The target was a DUF4843 domain-containing protein from Chryseolinea.

Target sequence: MKRTLTYLAVTLLSAMIISACKKDDDETYNCPISLSTKAPADGLVVYSVTLESGAGVANLITYQGTSGKVTLNNPDLPFHVTIDVKTDDIISIATNVTAMHGKIAVGYAFSDPGGVVPEVDTQYCEN

Starting nanobody, numbered sequentially along the chain: EVQLVESGGGVVQPGGSLRLSCVASRIDFILLLVAWYRQTPGNQRDWLATISDEKRNRYADSVKGRFTVSRDNAKNTVYLQMNSLRPEDTALYYCRDFVYLYWGQGTLVTVSS

The predicted pose of the binder on its target:
Amino acid sequence: MKRTLTYLAVTLLSAMIISACKKDDDETYNCPISLSTKAPADGLVVYSVTLESGAGVANLITYQGTSGKVTLNNPDLPFHVTIDVKTDDIISIATNVTAMHGKIAVGYAFSDPGGVVPEVDTQYCEN
Amino acid sequence: EVQLVESGGGVVQPGGSLRLSCVASRIDFILLLVAWYRQTPGNQRDWLATISDEKRNRYADSVKGRFTVSRDNAKNTVYLQMNSLRPEDTALYYCRDFVYLYWGQGTLVTVSS
Repeated sequence: MKRTLTYLAVTLLSAMIISACKKDDDETYNCPISLSTKAPADGLVVYSVTLESGAGVANLITYQGTSGKVTLNNPDLPFHVTIDVKTDDIISIATNVTAMHGKIAVGYAFSDPGGVVPEVDTQYCEN
Repeated sequence: EVQLVESGGGVVQPGGSLRLSCVASRIDFILLLVAWYRQTPGNQRDWLATISDEKRNRYADSVKGRFTVSRDNAKNTVYLQMNSLRPEDTALYYCRDFVYLYWGQGTLVTVSS
């Protein structure tokens, strides 16, 4: 919404323009989603980006691999990869995803030996 | 709601073998990261093994060398092969999905003469 109000007549015209722009926003919705934590123990982590309903794409996926960050341009969905981690290793996934009347889930899931507290986080991009 | 379903439990003599299976109740639910646990009455569930959809795995020291976790991605099924079974392996065995944190109902393994 524009903060600048010059005149009442301009405000009415701006509202009509804003309504047209809001319709375009409903066709796609772009979400930068970043999740990170530290591994609470030695174990396995799965990074995932999935299309749970409707349509959508991943424009960019960057995840913490065993030898550093890995960046994927326009990878196909669903995406998942499993990484071995040690206590205090970085667990990190950063994405740019676009929903196209859809629901995209971005997340990580850690599984440790011995039933220590799980580290799970998932965020959604949805329109 | 999704449930995990374990099967393959039963009664076996010491030294014997069993293979457990874990599947999801919904065919569209993909098992990505699954662990096996066991539980005796009055105790917490003990972690045994973990496997991913890429077949990476880890084992508890207590079962390493005797138990093998594996999977068939075409069947979306995770297995626990248990060899050289001992009476102390008698327990209710569970699989758990770590992406959505679902549990199975458990399958009973009894190792006795």

All structures and effects on binding described here were computational predictions, not measurements.

The first variant made the edit L33I in CDR1 of the starting design, which could not be placed reliably on the target. Relative to this parent (the best design so far), it was predicted to destabilize the complex. Its placement was also uncertain, so no contact explained the result.

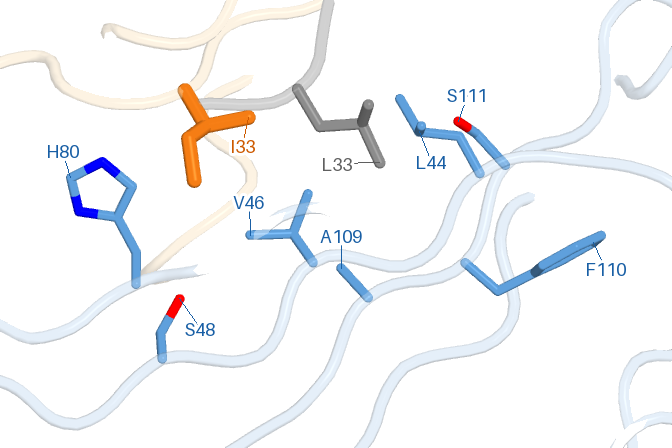
L33I near target L44, V46 and S111, with the old side chain in gray, the new one in orange and target residues in blue. Throughout, dashed lines are the polar contacts of just the one model drawn; the text follows the consensus of the predictions, so the two can differ.

R58N replaced a CDR2 arginine with no established contacts. Predicted stability was essentially unchanged, and the binding mode remained unresolved.

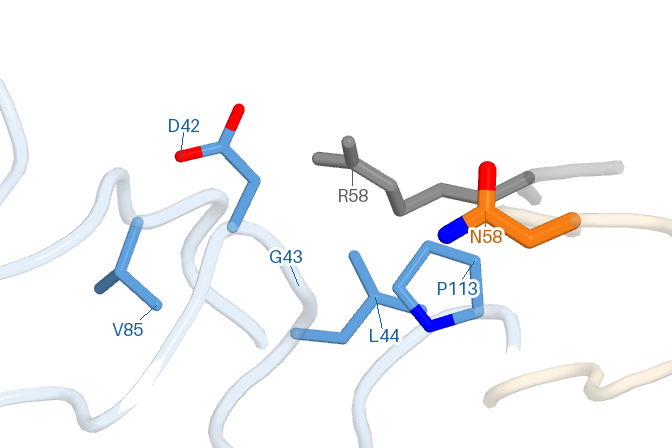
R58N with target D42, L44 and P113.

T50A/R58Y changed two CDR2 residues, neither with a known partner. The pair was predicted to destabilize the complex. Without a dependable pose, the effect could not be traced to either edit.

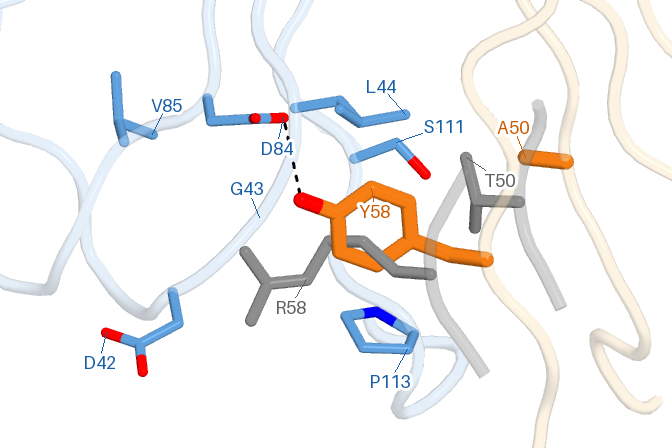
T50A/R58Y with target L44, D84 and P113.

L32Y/S52N/R58S altered CDR1 and CDR2 together, again where contacts were undefined. Destabilization was predicted, and the model offered no clear placement to account for it.

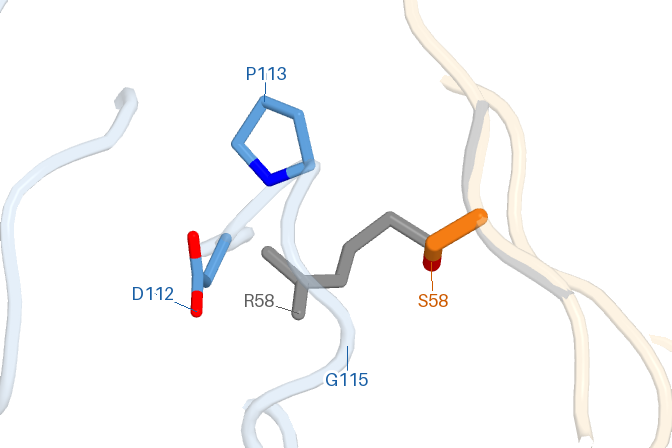
R58S with target D112, P113 and G115, the old binder overlaid on the new pose.

V99L enlarged a CDR3 valine that had no assignable contact. The edit was predicted to be neutral. The leucine rested against target S48, but this brought no evident benefit, and the starting design remained the parent.

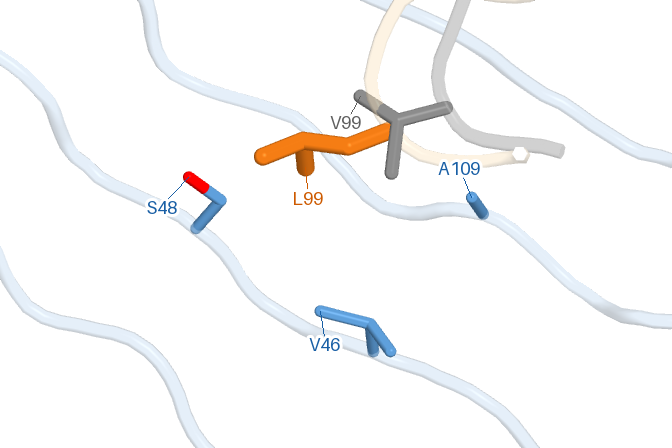
V99L with target V46, S48 and A109.

Y100R replaced the adjacent tyrosine, whose contacts were likewise unknown. It was predicted to stabilize the complex and became the parent. The arginine formed a salt bridge with target E52, and this charge pairing may have helped the nanobody settle into a defined position.

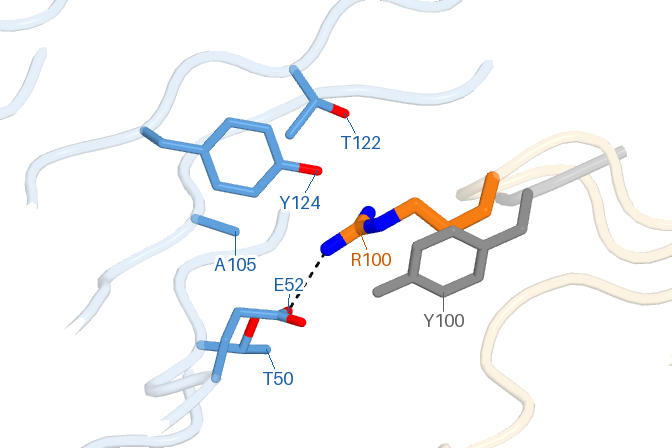
Y100R with target T50, E52 and Y124.

L33I was tested again in this background, where the leucine packed against target L44, V46 and S111. The edit was predicted to destabilize the complex. Isoleucine kept target V46 but exchanged the other partners for H80, while binder L32 lost target V46 and binder S52 stopped packing on target T82. Branching close to the backbone probably suited this site less well than the longer reach of leucine.

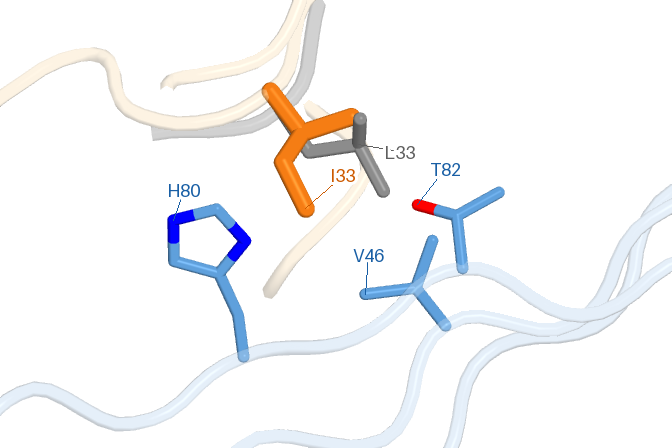
L33I with target V46, H80 and T82, the old binder overlaid on the new pose.

L32F enlarged a leucine lying against target V46 and H80. Little change in stability was predicted. The ring additionally reached target V81 and T82, but the pose shifted and binder D53 lost its hydrogen bond and packing with target H80. Gains and losses apparently canceled, and the parent was kept.

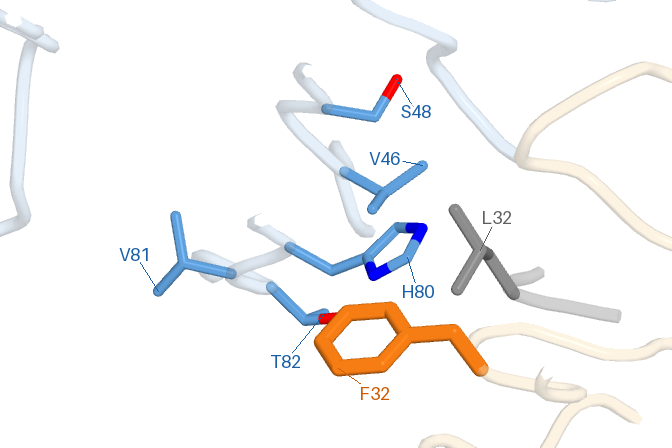
L32F with target V46, H80, V81 and T82.

R58N was also revisited, now that the arginine hydrogen-bonded to the backbone of target D42 and lay against P113. The prediction was again neutral, and the edit was not adopted. Asparagine kept only the contact with target P113, and binder D53 no longer packed on target H80, suggesting that the lost interactions contributed little.

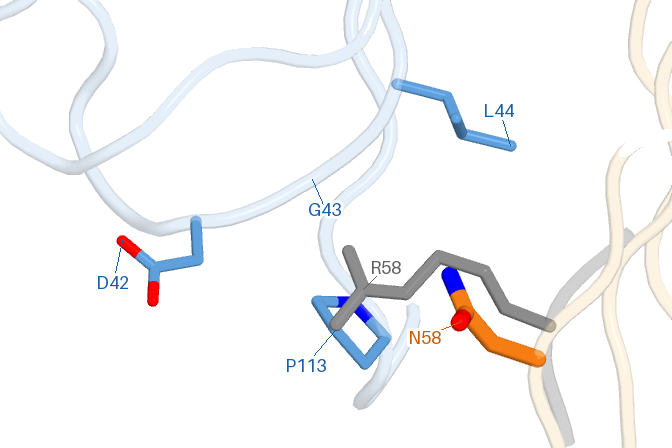
R58N with target D42 and P113.

The next variant combined I30F/R56H/R58K. Binder I30 had no persistent contact, R56 formed a salt bridge with target D84, and R58 touched target D42 and P113. The combination was predicted to stabilize the complex greatly and became the parent. H56 packed against target L44 and T82, while K58 took over the salt bridge to target D84 and also lay against L44. F30 stayed free, binder L33 lost target L44, and binder D53 lost target H80. Covering the hydrophobic target L44 while preserving the charge pair plausibly helped, although no edit was isolated.

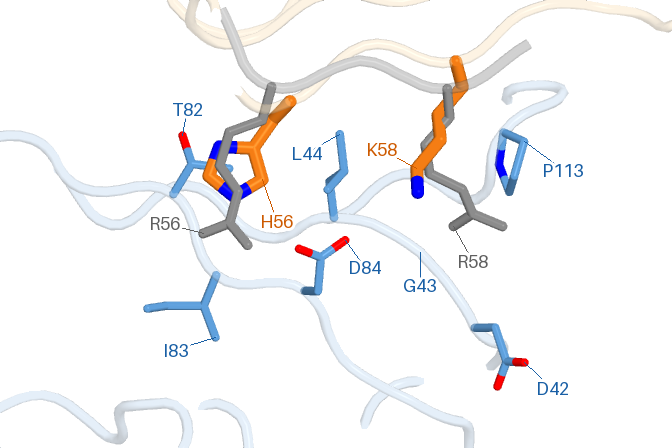
R56H and R58K with target L44, T82, D84 and P113.

In L31I/L32N/F98N, the original L31 had no regular partner, L32 packed on target H80, and F98 in CDR3 lay against target S111, G115 and P118. A large destabilization was predicted. I31 remained free, and both asparagines only grazed their former partners. Binder F30 gained target H80, but binder R100 lost a hydrogen bond to target Y124 and binder L101 left target V120. Replacing two hydrophobic side chains with small polar ones probably undermined the packing.

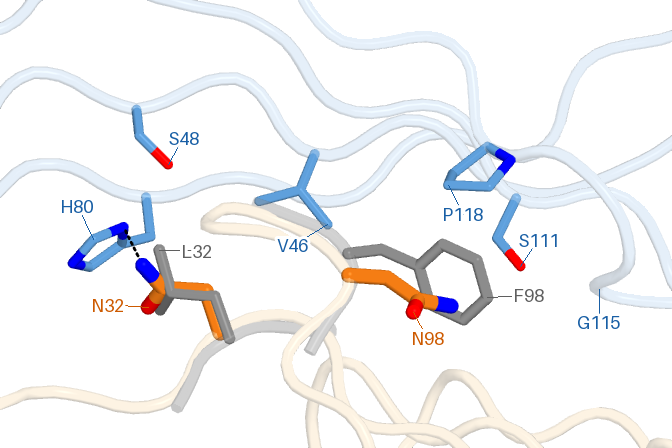
L32N and F98N with target H80, S111, G115 and P118.

S52D/D53E/R96L changed a serine that packed on and hydrogen-bonded to target T82, an aspartate that brushed the same residue, and an arginine bonded to the backbone of target G115. It was predicted to destabilize the complex strongly. The pose shifted, with D52 and E53 against target H80 and L96 against target P118. Some contacts formed elsewhere, but binder L33, W47 and H56 lost target A109, G114 and L44, respectively. The missing hydrogen bonds may have been what held the parent's orientation.

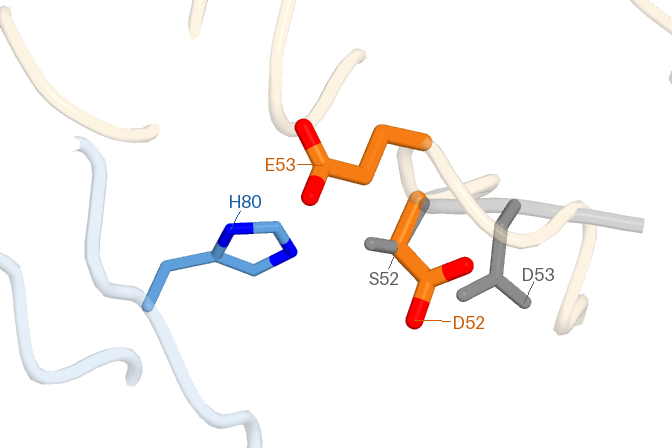
S52D and D53E with target H80, the old binder overlaid on the new pose.

L32N/S52A replaced the leucine on target H80 and the serine bonded to target T82. This variant was predicted to destabilize the complex. N32 touched target V46 and hydrogen-bonded to S48, while A52 still packed on target T82 without a hydrogen bond. Binder D53 gained a bond to that threonine and binder F30 reached target H80, but these evidently did not compensate.

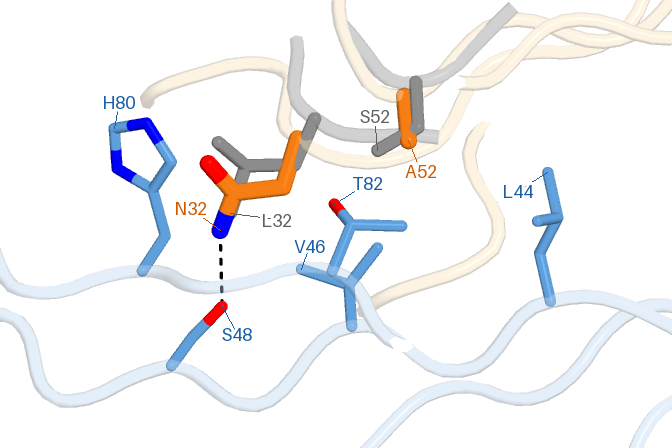
L32N/S52A with target V46, S48, H80 and T82.

L32M/K58R/R100P changed the same leucine, the lysine contacting target L44 and D84, and the arginine bound to target E52 and Y124. The predicted result was a marked destabilization. M32 packed on target V46, S48 and H80, R58 kept the salt bridge but left target L44, and P100 made no lasting contact. Poorer packing at position 58 or a proline constraint on CDR3 could have been responsible.

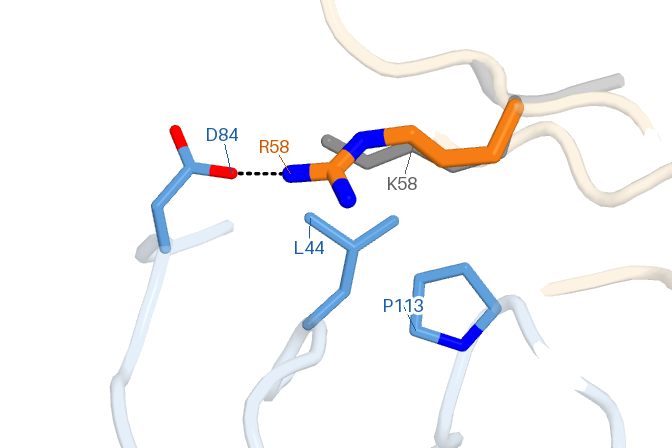
K58R with target L44, D84 and P113.

L32N was then examined alone, again replacing the leucine on target H80. By itself it was predicted to destabilize the complex. This was despite the asparagine packing on target V46 and H80 and hydrogen-bonding to the latter, and binder L33 regaining target L44. The site seemed to prefer a nonpolar side chain, perhaps because burying an amide costs more than its hydrogen bond returns.

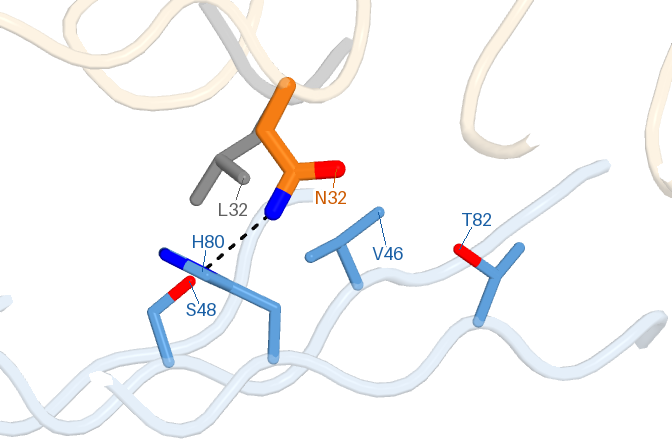
L32N with target V46 and H80.

D28N/R100G replaced a CDR1 aspartate without a steady partner and the arginine bound to target E52 and Y124. The pair was predicted to stabilize the complex and was carried forward. N28 lightly touched target E52, G100 made no sustained contact, and binder L33 gained target L44 and F110. The salt bridge from position 100 was therefore dispensable here. Removing a negative charge near target E52, or letting CDR3 relax, may have allowed closer seating, but the two edits were not separated.

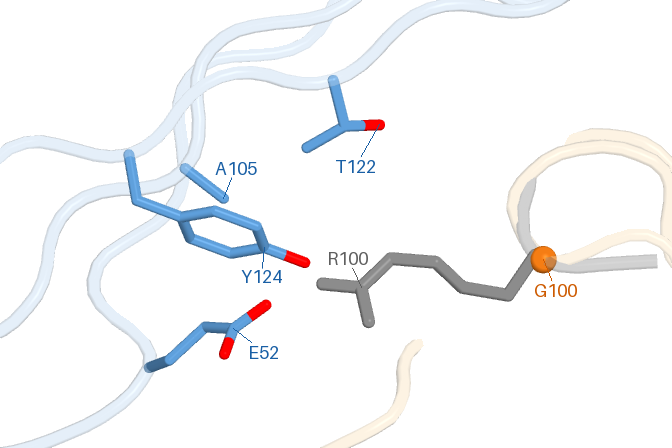
R100G with target E52, T122 and Y124.

T50L replaced a CDR2 threonine that only just reached target L44. It was predicted to stabilize the complex and became the parent. The leucine packed against target L44, probably giving it better hydrophobic cover. CDR1 also engaged further: binder R26 formed a salt bridge with target E52, binder N28 packed on that glutamate, and binder F30 packed on target T50.

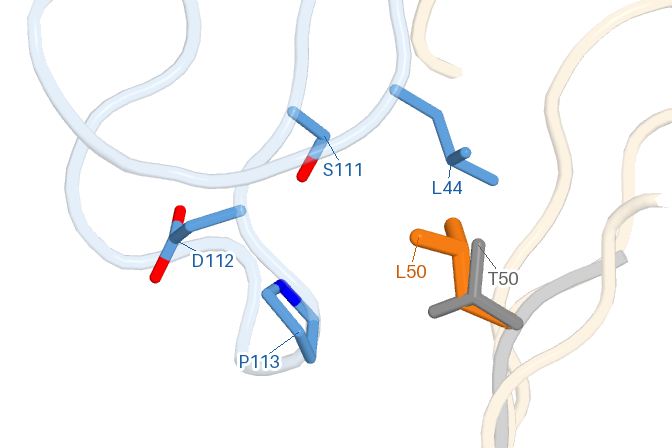
T50L with target L44, S111 and P113.

L50V/R96Q shortened that leucine on target L44 and replaced the arginine bonded to the backbone of target G115. Severe destabilization was predicted. V50 still touched target L44, but Q96 had no stable partner. Binder L33 gained target S111, while the newly acquired CDR1 contacts with target E52 and T50 disappeared. Both variants that removed R96 fared much worse, consistent with an anchoring role, though each carried other edits.

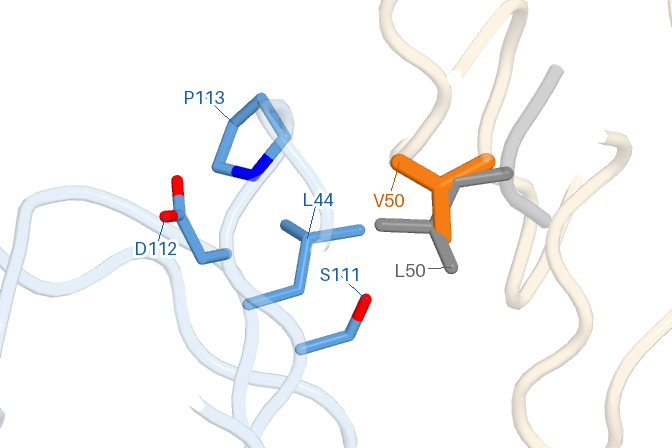
L50V with target L44, S111 and P113.

The best design overall was thus the T50L variant, which carried D28N/I30F/T50L/R56H/R58K/Y100G relative to the start. It had a confidently modelled interface and was predicted to form a far more stable complex than the starting nanobody.

Final sequence: EVQLVESGGGVVQPGGSLRLSCVASRINFFLLLVAWYRQTPGNQRDWLALISDEKHNKYADSVKGRFTVSRDNAKNTVYLQMNSLRPEDTALYYCRDFVGLYWGQGTLVTVSS

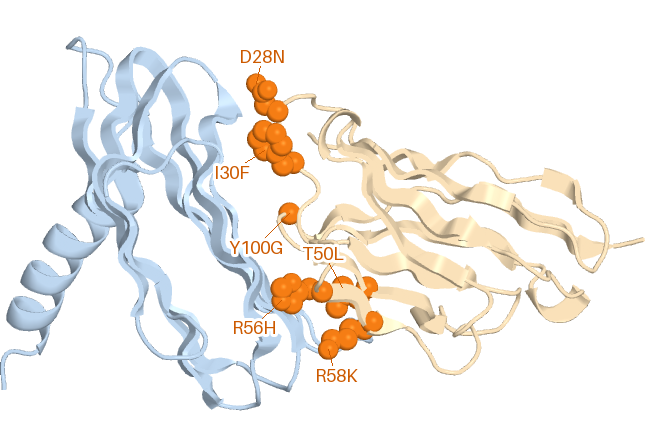
The final complex, with the target in pale blue, the binder in pale orange and side chains differing from the start as orange spheres.

Overall, the predictions favored hydrophobic coverage of the target's strand surface around L44, V46 and H80. Leucines at binder positions 33 and 50 covered target L44, joined by H56 and K58, while binder L32 lay on target V46 and H80. Position 32 tolerated phenylalanine but not asparagine, and position 33 preferred leucine to isoleucine. Binder F98 and L101 supplied further nonpolar packing around target P118.

Polar contacts bordered this core. Binder K58 paired with target D84, binder R26 and N28 met target E52, and binder S52 and D53 hydrogen-bonded to target T82. The backbone of the target's P113–G115 loop was held by binder R96 and the framework residues Y37 and W47. Position 100 needed no side-chain contact in the final background.

The predictions argued against an amide at binder position 32 and isoleucine at 33. With less certainty, because the edits came in groups, they also disfavored losing R96, F98 or the S52 hydroxyl, shortening L50, and placing proline at position 100.